# A nanobody against a gammaproteobacterial STAS domain

The target was a STAS domain-containing protein from Gammaproteobacteria.

Target sequence: MSISSDLNNNALVIHIEEEFNFHCQAEFRQAYEEKIQSDTSGITIDFLRTRYIDSASLGMMLILREYVGKHCQAQENRIELVNCTRDVIEILRVTNFEKLFLLK

Starting nanobody, numbered sequentially along the chain: QVQLVESGGGLVQAGGSLRLSCGASGTIFGIILMGWYRQASGKQRELVASIYFFGLIEYADSVKGRFTISRDNAKNTVYLQMNSLKPEDTAVYYCKAVTLRSARPRRYWGQGTQVTVSS

In silico complex, binder last:
Amino acid sequence: MSISSDLNNNALVIHIEEEFNFHCQAEFRQAYEEKIQSDTSGITIDFLRTRYIDSASLGMMLILREYVGKHCQAQENRIELVNCTRDVIEILRVTNFEKLFLLK
Amino acid sequence: QVQLVESGGGLVQAGGSLRLSCGASGTIFGIILMGWYRQASGKQRELVASIYFFGLIEYADSVKGRFTISRDNAKNTVYLQMNSLKPEDTAVYYCKAVTLRSARPRRYWGQGTQVTVSS
Repeated sequence: MSISSDLNNNALVIHIEEEFNFHCQAEFRQAYEEKIQSDTSGITIDFLRTRYIDSASLGMMLILREYVGKHCQAQENRIELVNCTRDVIEILRVTNFEKLFLLK
Repeated sequence: QVQLVESGGGLVQAGGSLRLSCGASGTIFGIILMGWYRQASGKQRELVASIYFFGLIEYADSVKGRFTISRDNAKNTVYLQMNSLKPEDTAVYYCKAVTLRSARPRRYWGQGTQVTVSS
């Protein structure tokens, strides 16, 4: 089970695994770094399979946000988070990530 | 559990400066965010500044350029340097901490410290 990503029509979707934690660091970085191009215009993180996130995964999301701001046309404040469970949403809201990402 | 103790509030004239401190103690492992909120009489509590322990800093628009949040990791203490104070900055200032352990977030608040800015 691993993090995967798809780049279609300049939109990147990153699919997170069941537990998004520090063990995912290399896979998460690779999923966007290998595929983001200068004309990439949309970034989405898909939490459909995700039951758990932790403080390391929040940090990894912030690193992605910085990377997007430096490397492509997608706006760092418009990265979409989709298919979050209520528990994941609670963590994102308590940590003010709704000010940094678009919760959908 | 986490206990938060604020200090540094007081009375100051407009244009002056104050530095607030918030020390965290207890079971402080897992704190990922600390910050400052304020509540003026008759108003809702509002975010002033926050600092994530992995580095990101956020400010309310009303304080950008005047207030600076910082952290001393060794002491588990955050500071709010408040410069160019205005009467509308008068409020009770509360420290907040957020822990995240085993995917369970918890919020903690201090007792608050009064800041009064006279004209």

All structures and binding outcomes here came from computational prediction, not from measurement.

## CDR3 and CDR1 near target I91 and T95

The first variant, L100G, removed a CDR3 leucine that lay against target D54 and I91. The modelled interaction got weaker, and the nanobody could not be placed reliably. Glycine probably both gave up nonpolar contact with target I91 and loosened the loop.

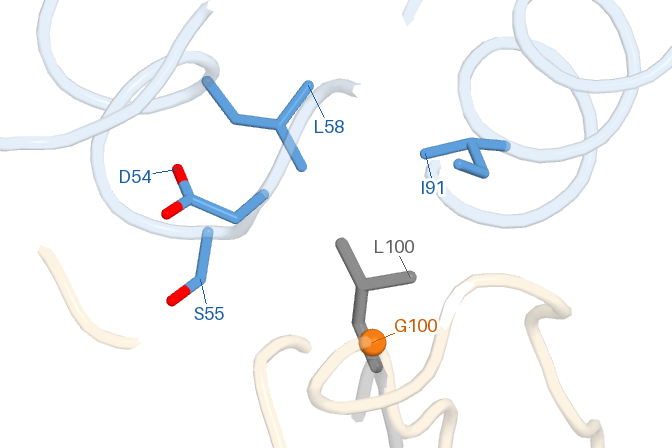
Binder L100G near target D54, S55, L58 and I91, with the old side chain gray, the new one orange and target residues blue. Dashes in these pictures mark polar contacts in a single prediction; some don't hold up in repeat predictions, and the text doesn't count them.

L33F+A103L enlarged a CDR1 residue resting on target T95 and a CDR3 residue that only grazed target Y52, I53 and I91. The pair came out behind in the prediction. With no trustworthy pose, crowding at either site was only a guess.

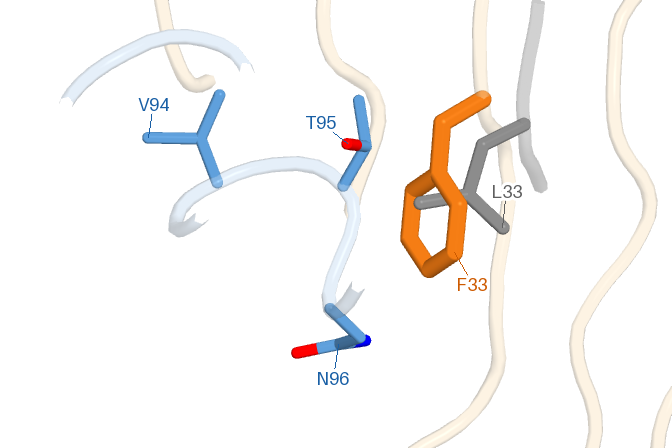
Binder L33F beside target V94, T95 and N96.

L33F+P105H repeated the edit over target T95 and replaced a CDR3 proline that sat on target E90, I91 and V94. This was computed to be unfavorable, again with an uncertain placement. L33F was common to both pairs, but was never tested alone.

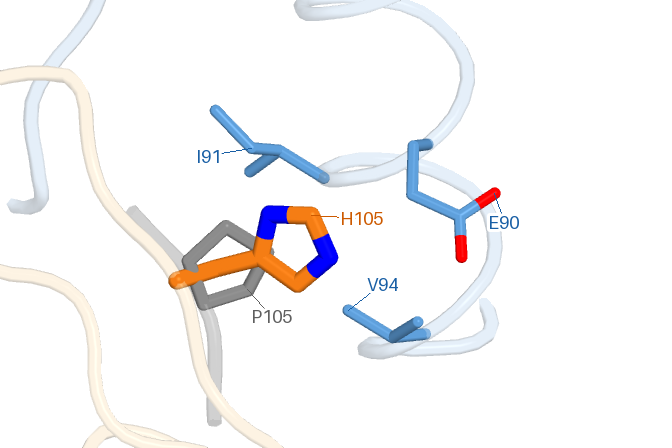
Binder P105H beside target E90, I91 and V94.

P105F changed only the proline on target E90, I91 and V94. It fell behind the starting design in the prediction and gave no dependable pose. Since phenylalanine is also hydrophobic, proline's compact shape or its restraint on the backbone probably mattered.

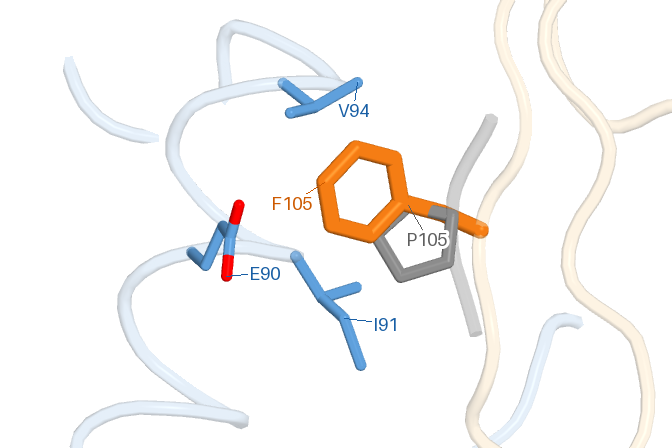
Binder P105F with target E90, I91 and V94.

## CDR2 and CDR3 around target V94 to L100

Y52M+E58I altered CDR2, where the tyrosine touched target T95 and F97 and hydrogen-bonded to the T95 backbone, while the glutamate just reached target L100. The modelled interaction got stronger, and this became the working design. Binder M52 kept both packing contacts without the hydrogen bond, and binder I58 settled against target K99 and L100. Target N96 gained hydrogen bonds from binder Y37 and S50, plus contact with binder L47. A nonpolar residue plausibly suited target L100 better than a carboxylate, though the two edits were not separated.

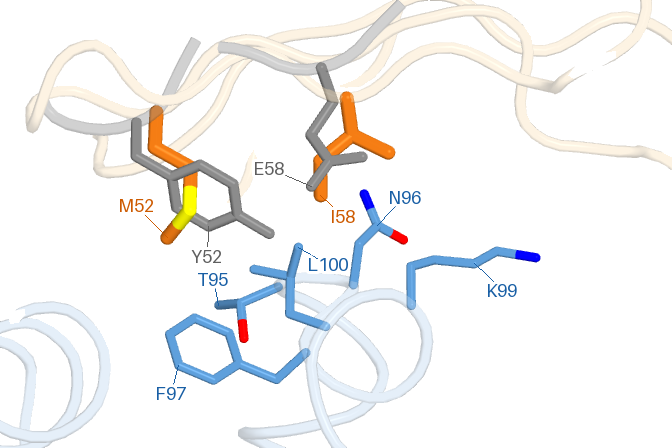
Binder Y52M+E58I with target T95, N96, F97, K99 and L100.

V98P replaced a CDR3 valine in contact with target V94. It came out far behind in the prediction, with no credible docking. Proline lacks a backbone NH and may have distorted the base of the loop.

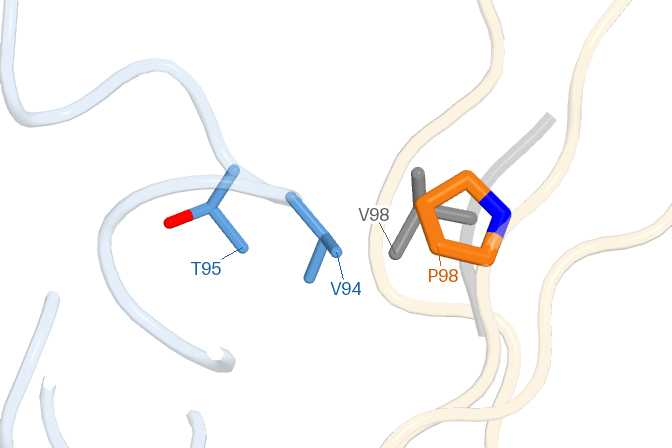
Binder V98P near target V94 and T95.

S102G+R107Q changed a serine with no consistent target contact and an arginine leaning on target V94. The prediction put this variant ahead, making it the working design. Binder Q107 stayed on target V94, and binder G102 brushed target I53 and D54. Such small contact changes did not explain the gain, although glycine may have eased the turn.

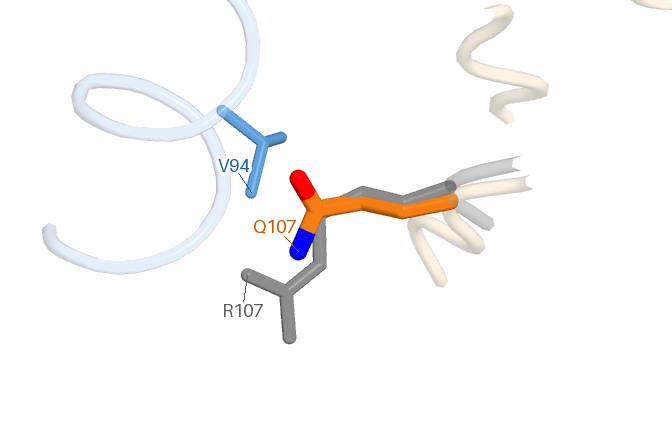
Binder R107Q beside target V94.

## The CDR loops from target Y52 to L62

L33V+L56V+L100N replaced three leucines, which touched target T95, target L62, and target D54, S55 and I91, respectively. The set was computed to be unfavorable. Both valines kept their partners, but binder N100 lost target I91 and only skimmed target I53, D54 and S55. Binder I32 and P105 gained contacts, while binder M52 left target T95. Losing nonpolar cover on target I91 was a plausible cost, though not an isolated one.

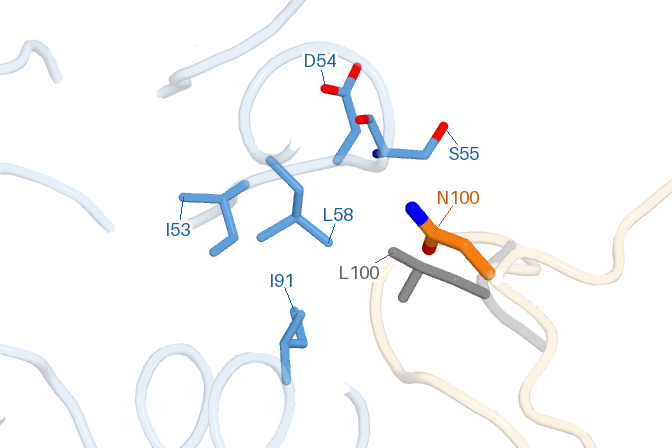
Binder L100N near target I53, D54, S55, L58 and I91.

M52A+P105K changed the methionine on target T95 and F97 and the proline on target E90 and I91. The modelled interaction got much weaker, and the pose was unresolved. Alanine was probably too short to reach target F97, and any attraction between lysine and target E90 evidently did not rescue the pair.

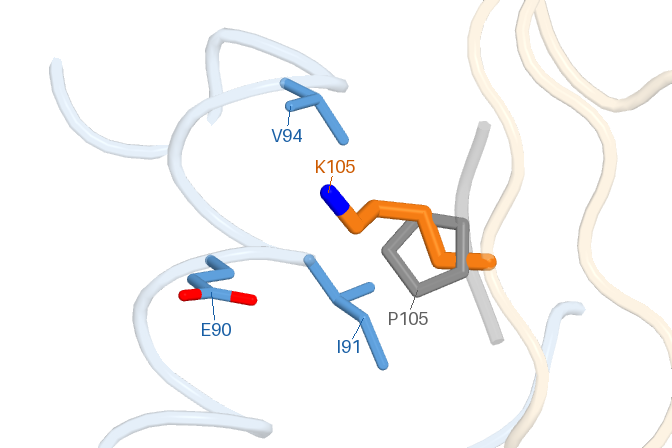
Binder P105K with target E90, I91 and V94.

L100H+G102H put histidines in place of the leucine on target D54, S55 and I91 and the glycine close to target I53 and D54. This variant trailed the working design in the prediction. Binder H100 held only target I91, H102 barely reached target Y52, and binder A103 lost its contact with that tyrosine. A new salt bridge from binder R104 to target D87 did not compensate, perhaps because the loop fitted less well overall.

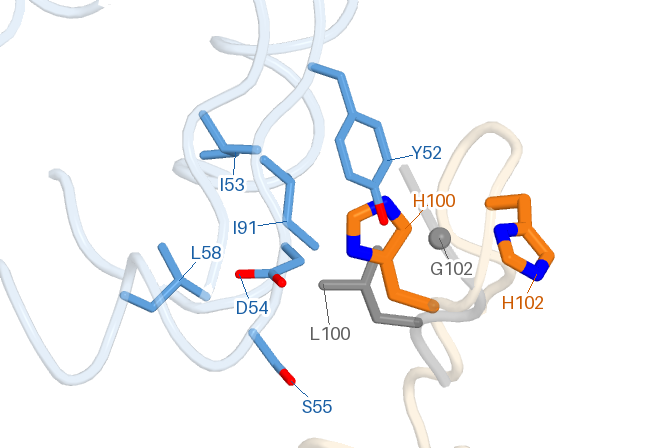
Binder L100H+G102H with target Y52, I53, D54, S55, L58 and I91.

M52L+F54N+A103G changed residues that lay on target T95 and F97, target G59 and L62, and target Y52, respectively. The combination was computed to be favorable and was carried forward as the working design. Binder L52 kept target F97, while N54 and G103 made only glancing contacts. Binder I32 gained target T95, and binder L100 lost target S55. The mostly thinner packing did not account for the result, and no single edit could be credited.

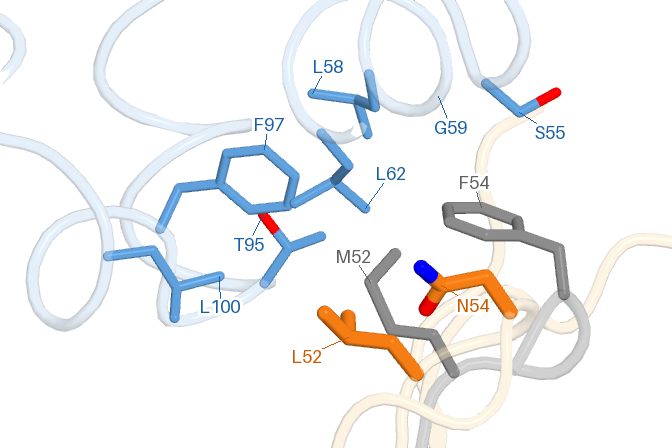
Binder M52L+F54N with target S55, L58, G59, L62, T95, F97 and L100.

F53N replaced a CDR2 phenylalanine lying on target L58 and G59. The modelled interaction weakened. Binder N53 hydrogen-bonded to target S55, but the pose shifted: binder I32, L52 and L56 gained contacts on that helix, while binder S50 lost its bond to target N96 and binder I58 left target K99. The phenyl ring had probably helped set the nanobody's orientation.

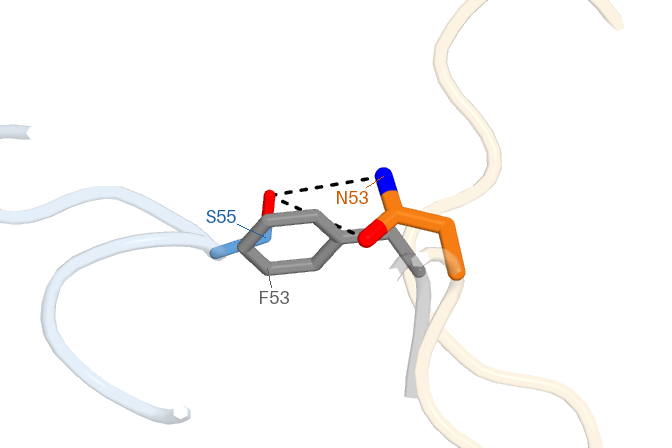
Binder F53N near target S55, with the old binder laid onto the new pose.

F53Y+L100M added a hydroxyl to the ring on target L58 and G59 and exchanged the leucine on target D54 and I91. It came out well behind in the prediction. Binder M100 kept both partners, but Y53 moved to target S55 and A56, hydrogen-bonding to the A56 backbone. As with F53N, binder I32 traded target T95 for S55 and binder I58 left target K99. That resemblance suggested, without proving, that a polar group at binder position 53 pulled the pose askew.

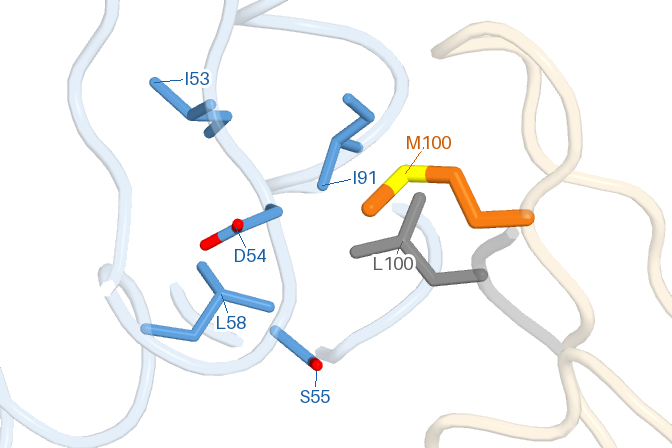
Binder L100M beside target I53, D54, S55, L58 and I91.

## CDR2 and CDR3 across target R65 and E90 to L100

S50R+G102N replaced the serine hydrogen-bonded to target N96 and the glycine now grazing target Y52. The pair was computed to be strongly unfavorable. Binder R50 bonded to the backbone of target T95 instead, and binder N102 still hardly met the target. Arginine may have been too long for the serine's role, though the loss of glycine could also have hurt.

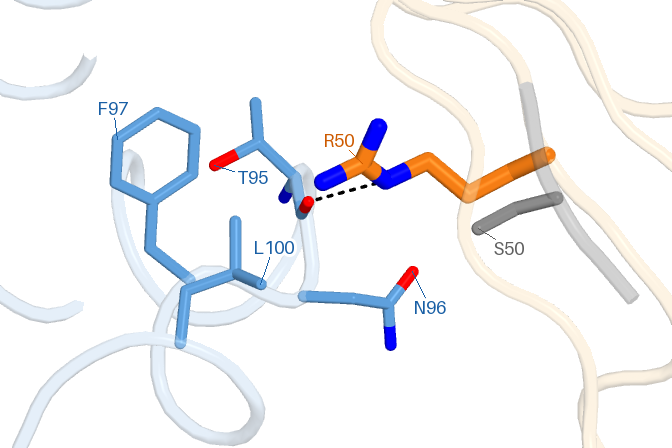
Binder S50R with target T95, N96, F97 and L100.

L56Y+G103I+Q107W enlarged a leucine on target L100, a glycine at the fringe of target Y52, I53 and I91, and a glutamine on target V94. The variant came out behind in the prediction. Yet binder Y56 spanned target L62 and L100 and hydrogen-bonded to target R65, binder I103 met target Y52, and binder W107 covered target E90 and V94. These richer contacts left the outcome unexplained.

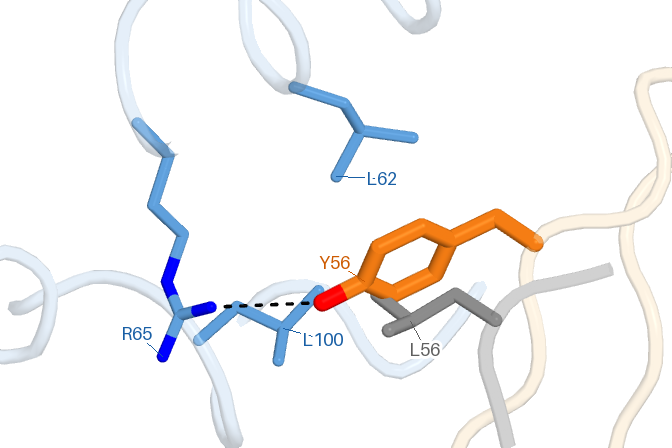
Binder L56Y with target L62, R65 and L100.

S50A+F53L removed the hydroxyl bonded to target N96 and the ring on target L58 and G59. The modelled interaction became far weaker. Binder A50 had no stable partner, and L53 only brushed target S55. Either loss could have been responsible, and leucine did not appear to stand in for the flat ring.

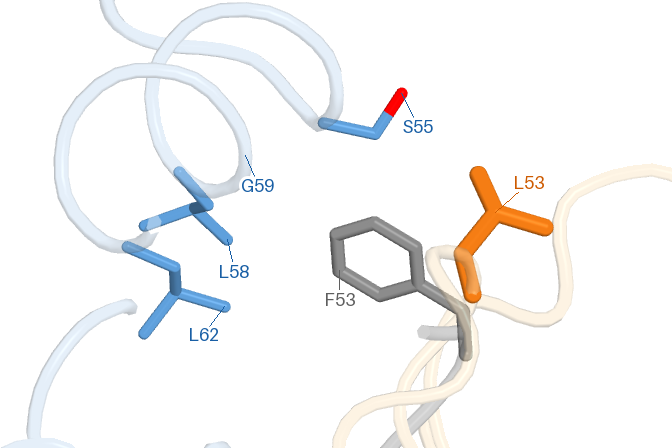
Binder F53L near target S55, L58, G59 and L62.

V98I+G102V added bulk to the valine on target V94 and the glycine next to target Y52. The prediction placed it far behind the working design. Both residues kept essentially the same contacts, which offered no explanation. Tight space at binder position 98 or a strained turn at 102 was possible.

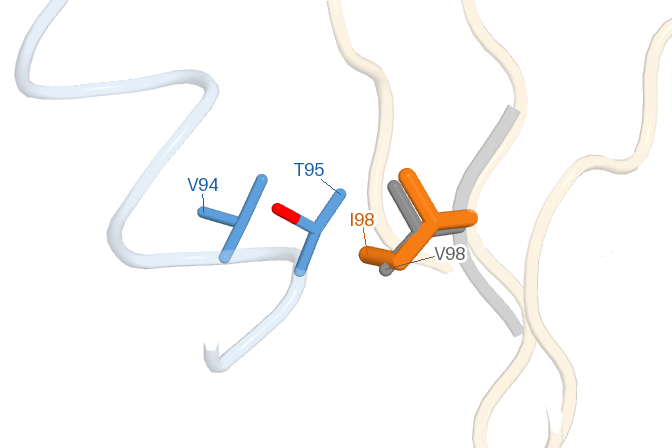
Binder V98I beside target V94 and T95.

L56Y alone replaced the leucine touching target L100. It was computed to be favorable and became the working design. The tyrosine ring lay across target L62 and L100, with a hydrogen bond to target R65, probably suiting a nonpolar patch with a charged rim. This implied that the earlier triple had been held back by G103I, Q107W or both.

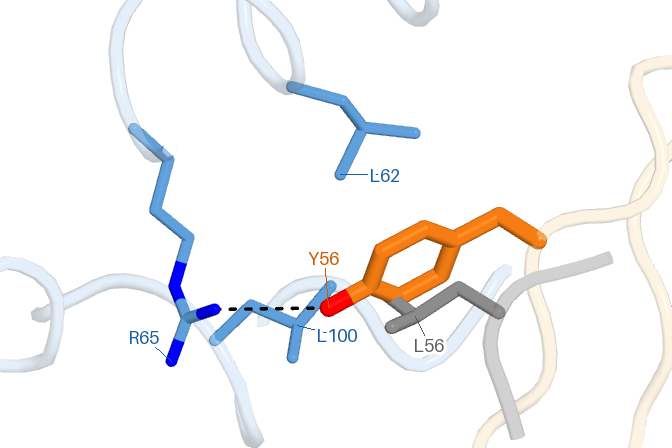
Binder L56Y alone, beside target L62, R65 and L100.

## What the target wants from a binder

The best design carried Y52L+F54N+L56Y+E58I+S102G+A103G+R107Q. It came out far ahead of the start in the prediction, with a confidently modelled interface.

Final sequence: QVQLVESGGGLVQAGGSLRLSCGASGTIFGIILMGWYRQASGKQRELVASILFNGYIIYADSVKGRFTISRDNAKNTVYLQMNSLKPEDTAVYYCKAVTLRGGRPRQYWGQGTQVTVSS

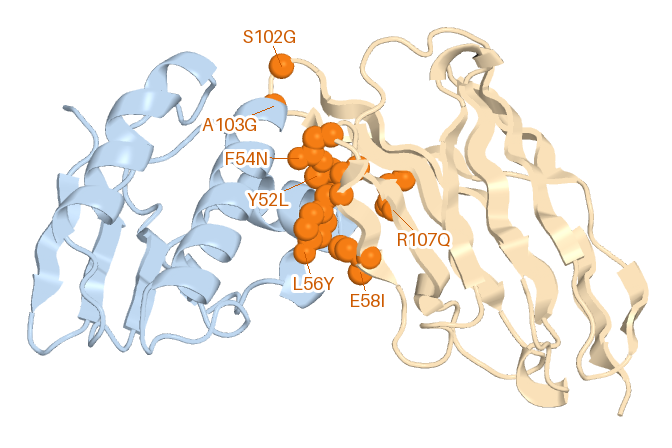
The whole final complex, with the target pale blue, the binder pale orange and side chains that differ from the start as orange spheres.

The predictions favored moderately sized nonpolar side chains along the target stretch from E90 to L100: binder L100 and P105 on target I91, V98 on target V94, L33 on target T95, L52 on target F97 and I58 on target L100. Single edits supported keeping binder V98, L100 and P105, while the other preferences rested on combinations.

Two aromatic positions were favored. Tyrosine at binder 56 linked target L62, L100 and R65, and was the only gain traced to one edit. Phenylalanine at binder 53, finally resting on target S55, outperformed every variant that replaced it. The modelled polar anchors were binder Y37 and S50 on target N96, and binder K96 on the backbone of target V94.

The predictions leaned against replacing binder S50, making position 53 polar, shrinking position 100, putting proline at 98, or adding bulk at 102, 103 and 105, although much of that evidence came from grouped edits. New hydrogen bonds or salt bridges were not enough for a predicted gain, particularly when existing packing was lost.